# Mutating a minibinder against a Burkholderia response regulator

The target is a DNA-binding response regulator from Burkholderia.

Target sequence: MHSLILIADDAPERSSTLDTCLTRHGFRTFQTNTAEAVLATQLNLKPDLVILDIRELRADTLEVLADLRRQSDTPIVVVSECDLDRERLRALHAGADDYLVRPFNPEVVVARLLAMLRRAGALAPERRLRVGSLEIDTESYMACVRTSSGEAPVSVTLVEFRLLAHMAKLPNRAFTRIELLNACMADVSASTRTVDSHMSRLRRKLMAAGVSGVLESVHGVGYRLRKPG

Starting binder: SREEEIEEVLEEFDIIFDRASKTFSKRLRRKPGGSSLSPSSTELNSLMGIAEKIFSRIRRGDATDDDLKEMREVLKLLKEMIR

This is the structural model for those sequences.
């Protein structure tokens, strides 16, 4: 777990139990306490989730919520001591995704944060990605085909690996050539034709390794990794 | 090996980022809750953001050798700022 949680509070002792629980579950945390610092940190660090840990909902907190929402779609959770429906609705209307009232079980809070991070696609990607028999190791930069007798490596270039890893994060999703160019290629002279050249070479390598029907051209759109069956 | 190099960088990142985060928070609490960040706090926050961006690329498998070099330089600068 490597997700970064920004905790904005005005009383650090109040949030220390939550911080300890988050850290124990493998989250990285960053604490701050002013509207300016919260907004700057969100822009600079792009945390995966923001917790506004407040005593009660005030007008300045609503302004921070609105500003945070304007800056990004990052999940925002308000933690409060106030258990009034009106305050909950005001926070949600201003941009919060959830409103939690103390006292709470920190383990329940962690479970809710994980669910929000999953829906936002903000959980750290798994080290290994699988599409059918194809396995991609994002830490070692290796692609393998898994067979009944073990794993056999597939020799891919760095660009070919990046294309595989990117598409494998969302199997069956069709990616446009422009999406793939922007996500996987740093060369400013690269074009959508460059994407097609790499995909052609990658397809031949996969076919040679016995992985057919996984890398698919989607007419008029682009490419995808399709789960067999 | 490249895997060993990446692990070394990630271990250093964890230590320095944690220290920098705590230093930033401590400096903010030292004086009244004024709205302005000091220039040094702004620079610290900005460098932490650069390190975080590179860290994210490493975790996704998107980091280049140039990214690893840049991370080492940024971590060195962060270490100096929080000394």
């Amino acid at each position: 777990m490597h997700s970064l949680i920004l905790i904005a509070d005005d009383a650090p002792e109040r949030s220390s139990t939550l911080d300890t629980c988050l850290t124990r579950h493998g989250f990285r945390t960053f604490q701050t306490n002013t509207a300016e610092a919260v907004l700057a940190t969100q822009l600079n660090l792009k945390p995966d989730l923001v917790i506004l840990d407040i005593r009660e909902l005030r007008a300045d907190t609503l302004e921070v919520l609105a500003d945070l929402r304007r800056q990004s779609d990052t999940p925002i959770v308000v933690v409060s001591e106030c258990d009034l429906d009106r305050e909950r609705l005001r926070a949600l209307h201003a941009g919060a995704d959830d409103y939690l009232v103390r006292p709470f079980n920190p383990e329940v809070v962690v479970a809710r944060l994980l669910a929000m991070l999953r829906r936002a696609g903000a959980l750290a990607p798994e080290r290994r990605l699988r599409v059918g028999s194809l396995e991609i190791d994002t830490e070692s930069y290796m692609a393998c085909v898994r067979t009944s007798s073990g794993e056999a490596p597939v020799s891919v270039t760095l660009v070919e690996f990046r294309l595989l890893a990117h598409m494998a994060k969302l199997p069956n999703r069709a990616f446009t050539r422009i999406e793939l160019l922007n996500a996987c290629m740093a060369d400013v002279s690269a074009s959508t034709r460059t994407v097609d050249s790499h995909m052609s070479r990658l397809r031949r390598k996969l076919m040679a390794a016995g992985v057919s029907g996984v890398l698919e051209s989607v007419h008029g759109v682009g490419y995808r990794l399709r789960k067999p069956g | 090996s490249r895997e060993e190099e990446i692990e070394e960088v990630l271990e250093e990142f964890d230590i320095i980022f944690d220290r920098a985060s705590k230093t930033f928070s401590k400096r903010l609490r030292r004086k009244p809750g004024g709205s302005s960040l000091s220039p040094s706090s702004t620079e610290l926050n900005s460098l932490m953001g650069i390190a975080e961006k590179i860290f994210s690329r490493i975790r996704r498998g998107d980091a280049t050798d140039d990214d690893l070099k840049e991370m080492r330089e940024v971590l060195k600068l962060l270490k100096e700022m929080i000394r």

All structures and effects on binding here are a prediction model's presumably reasonable guesses, not measurements.

## Round 1: E52D and G61Y

Problem: The binder's Glu52 lies against target Leu4 and Leu45 and forms a salt bridge with target Arg28, while its Gly61 has no lasting contact. What do E52D and G61Y do?

Solution: The variant is far less likely to bind, by the model, and has no reliable pose. The shorter aspartate may fall short of target Arg28, or tyrosine may strain the glycine's loop. The starting design remains the running best.

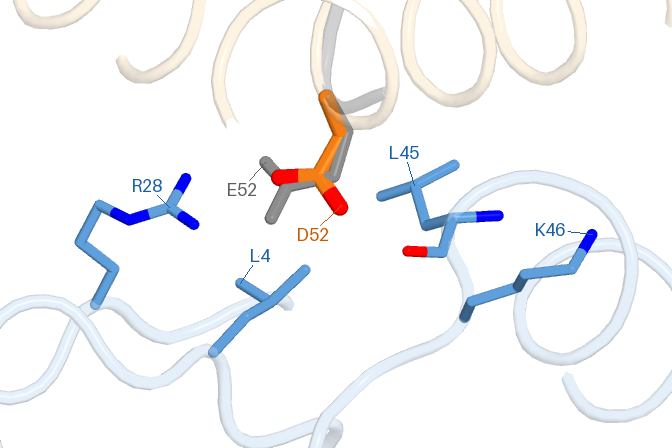
E52D on the earlier pose near target Leu4, Arg28 and Leu45, with the old side chain gray, the new one orange and target residues blue. These views use one predicted model apiece and draw its polar contacts as dashes; the description keeps to bonds found in a majority of the models.

## Round 2: F17W

Problem: In the binder's first helix, Phe17 rests on target Leu4, Phe30 and Leu45. How does F17W fare?

Solution: It is predicted to be strongly deleterious and is dropped. The model cannot settle on a pose, perhaps because the larger indole fits this hydrophobic patch poorly.

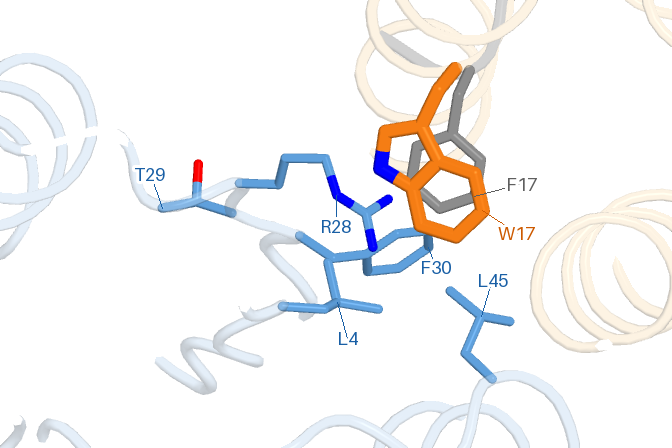
F17W on the earlier pose, near target Leu4, Phe30 and Leu45.

## Round 3: S21G and R59E

Problem: Binder Ser21 touches target Phe30, and binder Arg59 rests on and hydrogen-bonds to target His2. What follows from S21G with R59E?

Solution: The modelled interaction gets much weaker, so neither is kept. No dependable pose emerges. Glycine removes a side chain and can loosen a helix, while glutamate reverses a charge; either could be responsible.

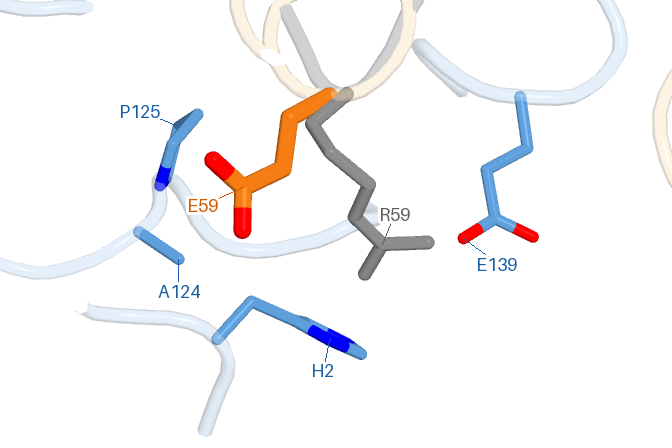
R59E on the earlier pose, near target His2 and Glu139.

## Round 4: S21D and G34Q

Problem: Binder Ser21 sits against target Phe30, and the binder's loop residue Gly34 grazes target Thr34. What about S21D and G34Q?

Solution: The pair is predicted to destabilize the complex greatly and is discarded. With no trustworthy pose, one possible explanation is the cost of burying aspartate's charge against an aromatic ring, though the loop mutation may contribute.

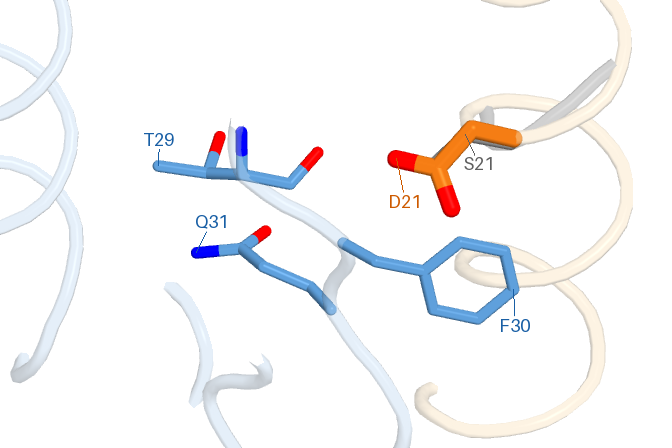
S21D on the earlier pose, near target Thr29, Phe30 and Gln31.

## Round 5: F17W, L28V and R59M

Problem: Binder Phe17 covers target Leu4, Phe30 and Leu45, binder Leu28 skims target Thr32, Asn33 and Ala37, and binder Arg59 hydrogen-bonds to target His2. How do F17W, L28V and R59M combine?

Solution: The modelled interaction gets weaker, and the running best stands. In a shifted pose, binder Trp17 loses target Phe30, binder Met59 touches target His2 without a hydrogen bond, and binder Ser25 loses its bond to the target's Gln31 backbone. These losses may outweigh new packing of binder Val28 on target Asn33 and Ala37, and of binder Phe24 on target Thr32.

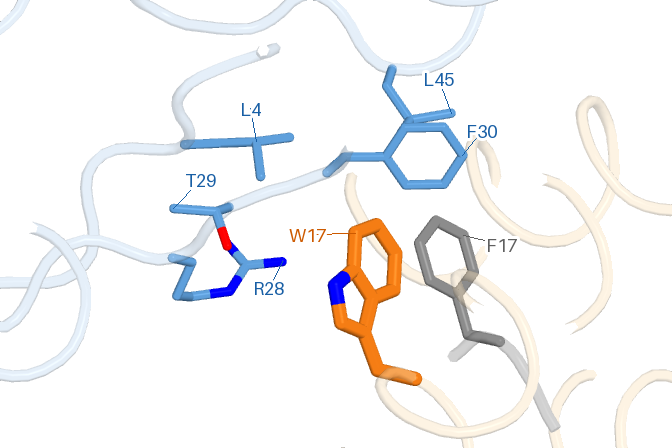
F17W beside target Leu4, Phe30 and Leu45.

## Round 6: F17Y, N45L and S46L

Problem: Binder Phe17 sits on the target's hydrophobic patch. In the binder's second helix, Asn45 hydrogen-bonds to target Thr41 and Asn44, and Ser46 brushes that same Asn44. What happens with F17Y, N45L and S46L?

Solution: Binding becomes far less likely, by the model, and the set is dropped. The pose moves, leaving binder Tyr17 only grazing target Leu4, Arg28 and Phe30. Binder Leu45 nestles against target Phe30, Ala40, Thr41, Asn44 and Leu45, while binder Leu46 makes little contact. Tyrosine's hydroxyl may suit the nonpolar patch badly, but its effect is not isolated.

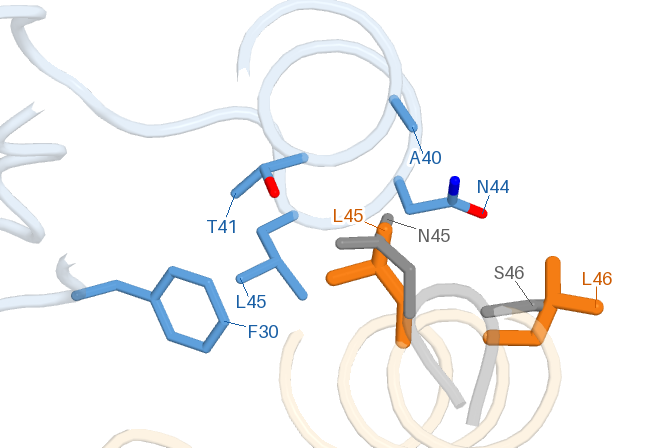
N45L and S46L beside target Phe30, Thr41, Asn44 and Leu45.

## Round 7: S35T, L37Q and F55M

Problem: Binder Ser35 skims target Glu36. Binder Leu37 hydrogen-bonds to that glutamate through its backbone and lies against it and target Ala37, while binder Phe55 rests on target Arg28. What do S35T, L37Q and F55M bring?

Solution: They are predicted to be highly deleterious together and are not kept. The model finds no convincing pose. Making the leucine polar or removing the aromatic ring could each cost packing.

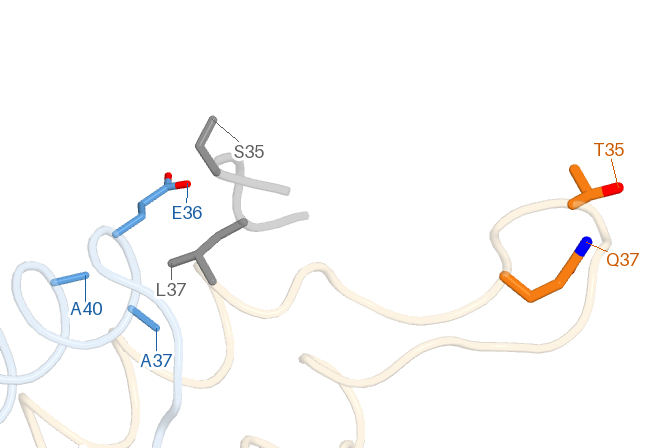
L37Q and S35T on the earlier pose, near target Glu36, Ala37 and Ala40.

## Round 8: L37N, N45Q and A63Y

Problem: Binder Leu37 contacts target Glu36 and Ala37, binder Asn45 bonds to target Thr41 and Asn44, and binder Ala63 has no regular partner. How do L37N, N45Q and A63Y fare?

Solution: A large destabilization of the complex is predicted, so the running best is unchanged. The pose is uncertain. A second polar replacement for binder Leu37 suggests a need for nonpolar packing there, though both come with other mutations.

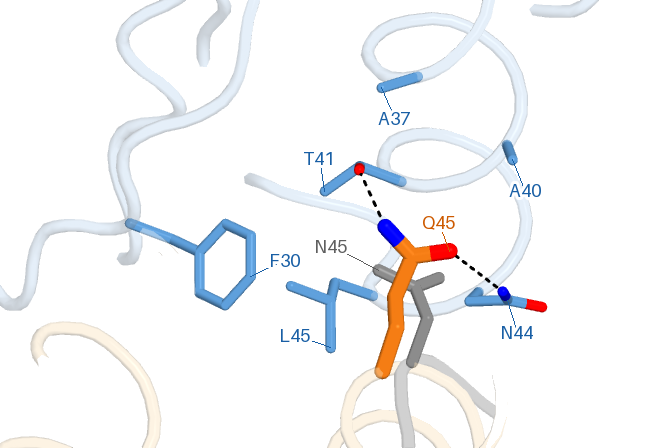
N45Q beside target Phe30, Thr41 and Asn44.

## Round 9: S36F, G49Y and E52M

Problem: The backbone of binder Ser36 bonds to target Glu36, binder Gly49 just reaches target Asn44 and Leu45, and binder Glu52 pairs with target Arg28. What is the effect of S36F, G49Y and E52M?

Solution: The modelled interaction weakens sharply, and all are discarded. No reliable pose remains. Methionine cannot form the salt bridge, and tyrosine may be too bulky for the glycine's place.

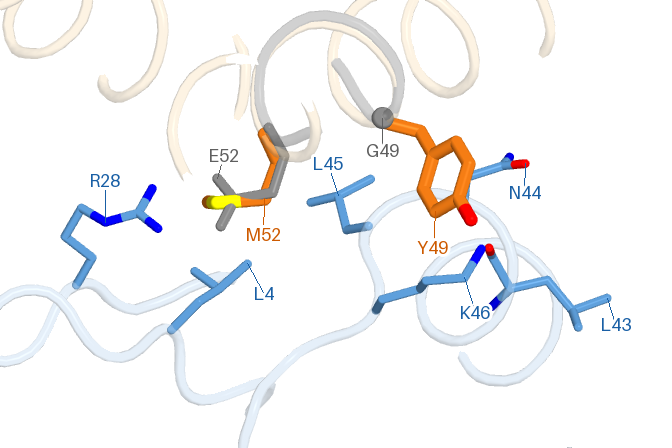
G49Y and E52M on the earlier pose, near target Arg28, Asn44 and Leu45.

## Round 10: L75M

Problem: Leu75, in the binder's third helix, makes no consistent target contact. Does L75M matter?

Solution: It is predicted to be neutral and is not carried forward. Methionine also stays clear of the target, which probably explains the result, although binder Phe13 loses touch with target Arg28.

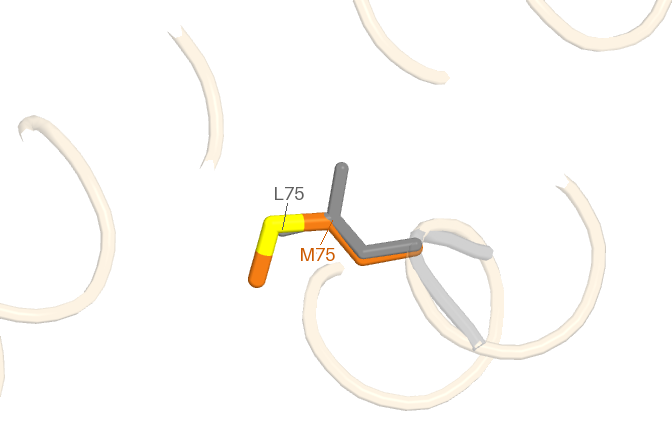
L75M with the old binder overlaid on the new pose and no target residue close enough to draw.

## Round 11: I6V and F24Y

Problem: Binder Ile6 has no stable target contact, whereas binder Phe24 lies on target Phe30 and Ala37. What do I6V and F24Y do?

Solution: This variant is less likely to bind, by the model, and is set aside. Binder Val6 makes no lasting contact, and binder Tyr24 keeps the same partners in a shifted pose. Elsewhere, binder Phe13 leaves target Arg28, while binder Leu28 and Arg59 meet target Ala37 and Glu126, respectively. The contacts offer no clear explanation.

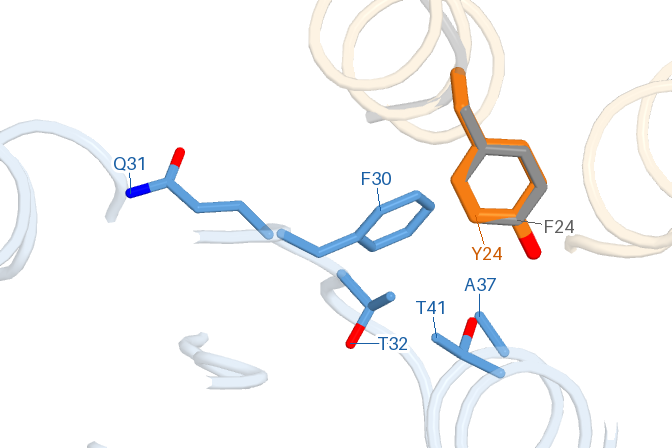
F24Y near target Phe30 and Ala37, with the old binder overlaid on the new pose.

## Round 12: G34H, S36K and N45L

Problem: Binder Gly34 grazes target Thr34, the backbone of binder Ser36 bonds to target Glu36, and binder Asn45 bonds to target Thr41 and Asn44. What comes of G34H, S36K and N45L?

Solution: Together they are predicted to stabilize the complex, giving a new running best. Binder Leu45 lies against target Phe30, Ala40, Thr41 and Asn44. Binder Lys36 keeps the backbone bond and adds packing on target Glu36, while binder His34 has no steady partner. The pose shifts, and binder Phe17 loses target Phe30. Broader packing plausibly helps, but no mutation can be credited alone.

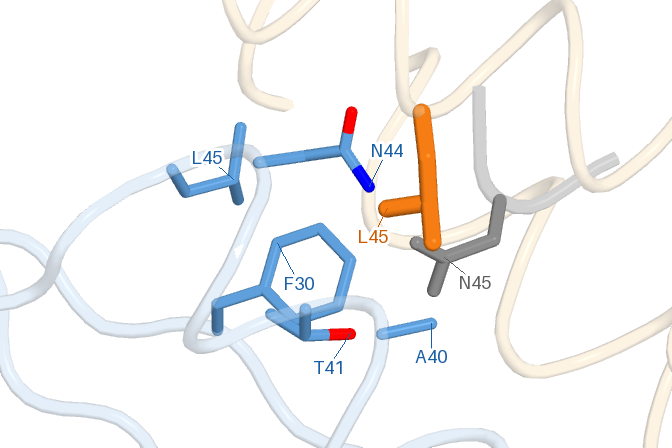
N45L beside target Phe30, Ala40, Thr41 and Asn44.

## Round 13: R59E

Problem: In the running best, binder Arg59 rests on target His2. What does R59E do by itself?

Solution: The charge reversal is predicted to be deleterious, so arginine stays. Binder Glu59 still touches target His2, though the pose moves. Repulsion from target Glu126, which the arginine reaches in round 11, is a possible cause.

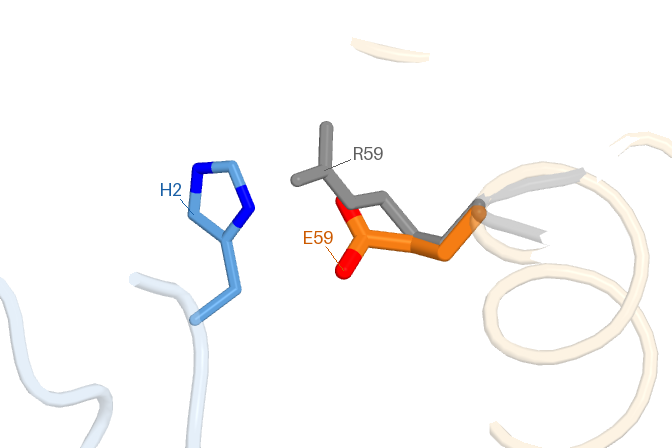
R59E near target His2, with the old binder overlaid on the new pose.

## Round 14: S56R

Problem: Ser56, in the binder's second helix, has no persistent target contact. How does S56R fare?

Solution: The modelled interaction gets stronger, and S56R joins the running best. Binder Arg56 forms a salt bridge with target Asp48 and a hydrogen bond to the target's Lys46 backbone, while binder Arg59 gains a salt bridge with target Glu126. These attractions apparently outweigh placing a positive charge near target Arg28.

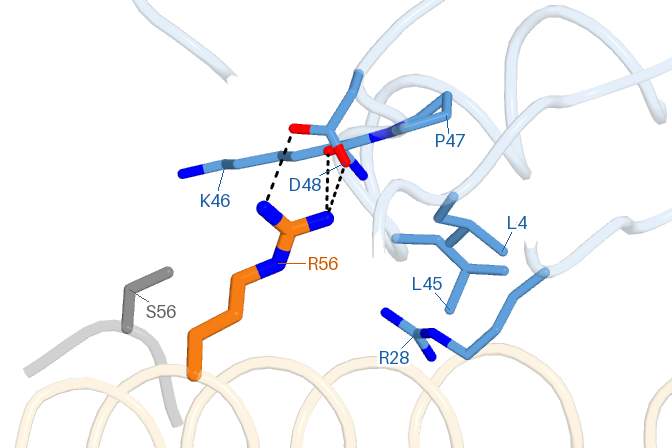
S56R beside target Arg28, Lys46 and Asp48.

## Round 15: L28V and F55Y

Problem: Binder Leu28 now lies against target Thr32 and Ala37, and binder Phe55 against target His2 and Arg28. What happens with L28V and F55Y?

Solution: The pair is predicted to be beneficial, and both enter the running best. Binder Val28 touches target Thr34 and Ala37, binder Tyr55 keeps the ring's partners, and binder Arg29 regains the starting design's salt bridge with target Asp9. Valine may let the helix settle better, or tyrosine may suit its polar neighbors; the effects cannot be separated.

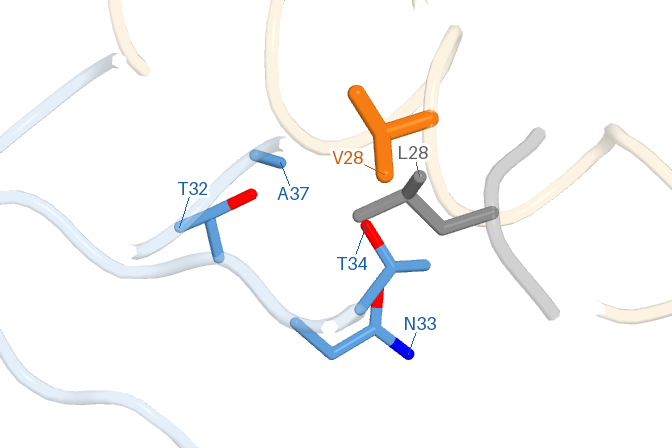
L28V beside target Thr32, Thr34 and Ala37.

## Round 16: L45A

Problem: Binder Leu45 contacts target Phe30, Ala40, Thr41, Asn44 and Leu45. What does L45A do?

Solution: It is predicted to destabilize the complex severely, so leucine stays. Alanine only brushes target Asn44 and Leu45, and binder Leu37 loses its packing on target Glu36. The small side chain probably leaves a hydrophobic hollow unfilled.

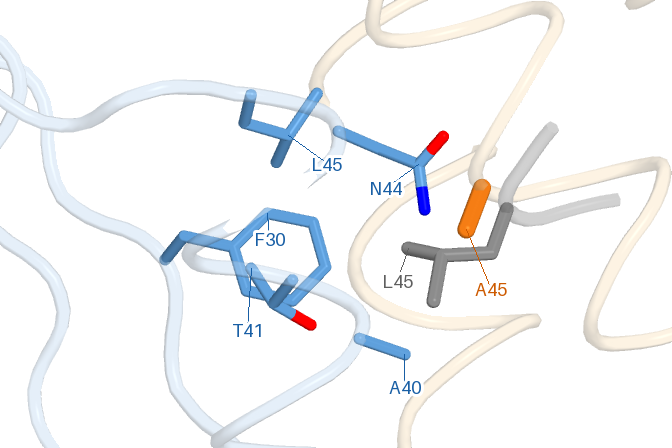
L45A beside target Phe30, Ala40, Thr41, Asn44 and Leu45.

## The final design

The overall best comes from round 15 and carries L28V, G34H, S36K, N45L, F55Y and S56R. By the model, it is far more likely to bind than the starting design, and its interface is confidently predicted.

Final binder: SREEEIEEVLEEFDIIFDRASKTFSKRVRRKPGHSKLSPSSTELLSLMGIAEKIYRRIRRGDATDDDLKEMREVLKLLKEMIR

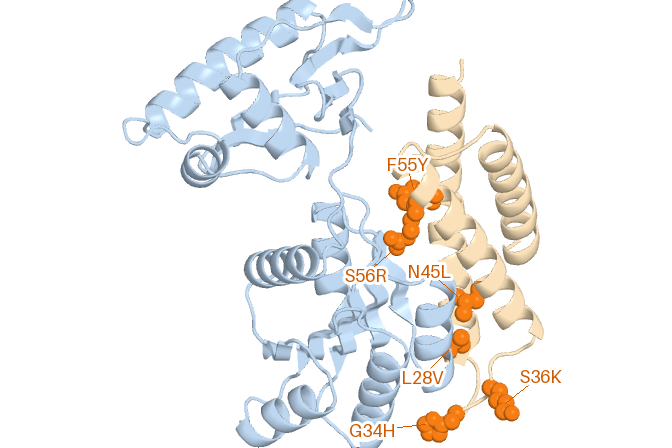
The final complex, with the target pale blue, the binder pale orange and side chains that differ from the start as orange spheres.

## What this target wants from a binder

The predictions favor nonpolar cover over target Leu4, Phe30, Ala37 and Leu45, supplied by binder Phe17, Phe24, Leu37, Leu45 and Met48, with a small Ser21 alongside. Single mutations support phenylalanine over tryptophan at binder position 17 and leucine over alanine at 45.

Around this patch, the predictions favor long charged side chains on the binder: Arg56 for target Asp48, Arg59 beside target His2, Glu52 for target Arg28 and Arg29 for target Asp9. Binder Ser25 and the backbone of binder Leu37 add hydrogen bonds. Binder Val28, Lys36 and Tyr55 also pack against the target, though each helps only as part of a group in these rounds.

In the binder, the predictions argue against tryptophan at 17, alanine at 45 and glutamate at 59. More tentatively, since the evidence comes from combined mutations, they disfavor tyrosine at 17 or 24, polar residues at 37, and replacing Ser21 or Glu52.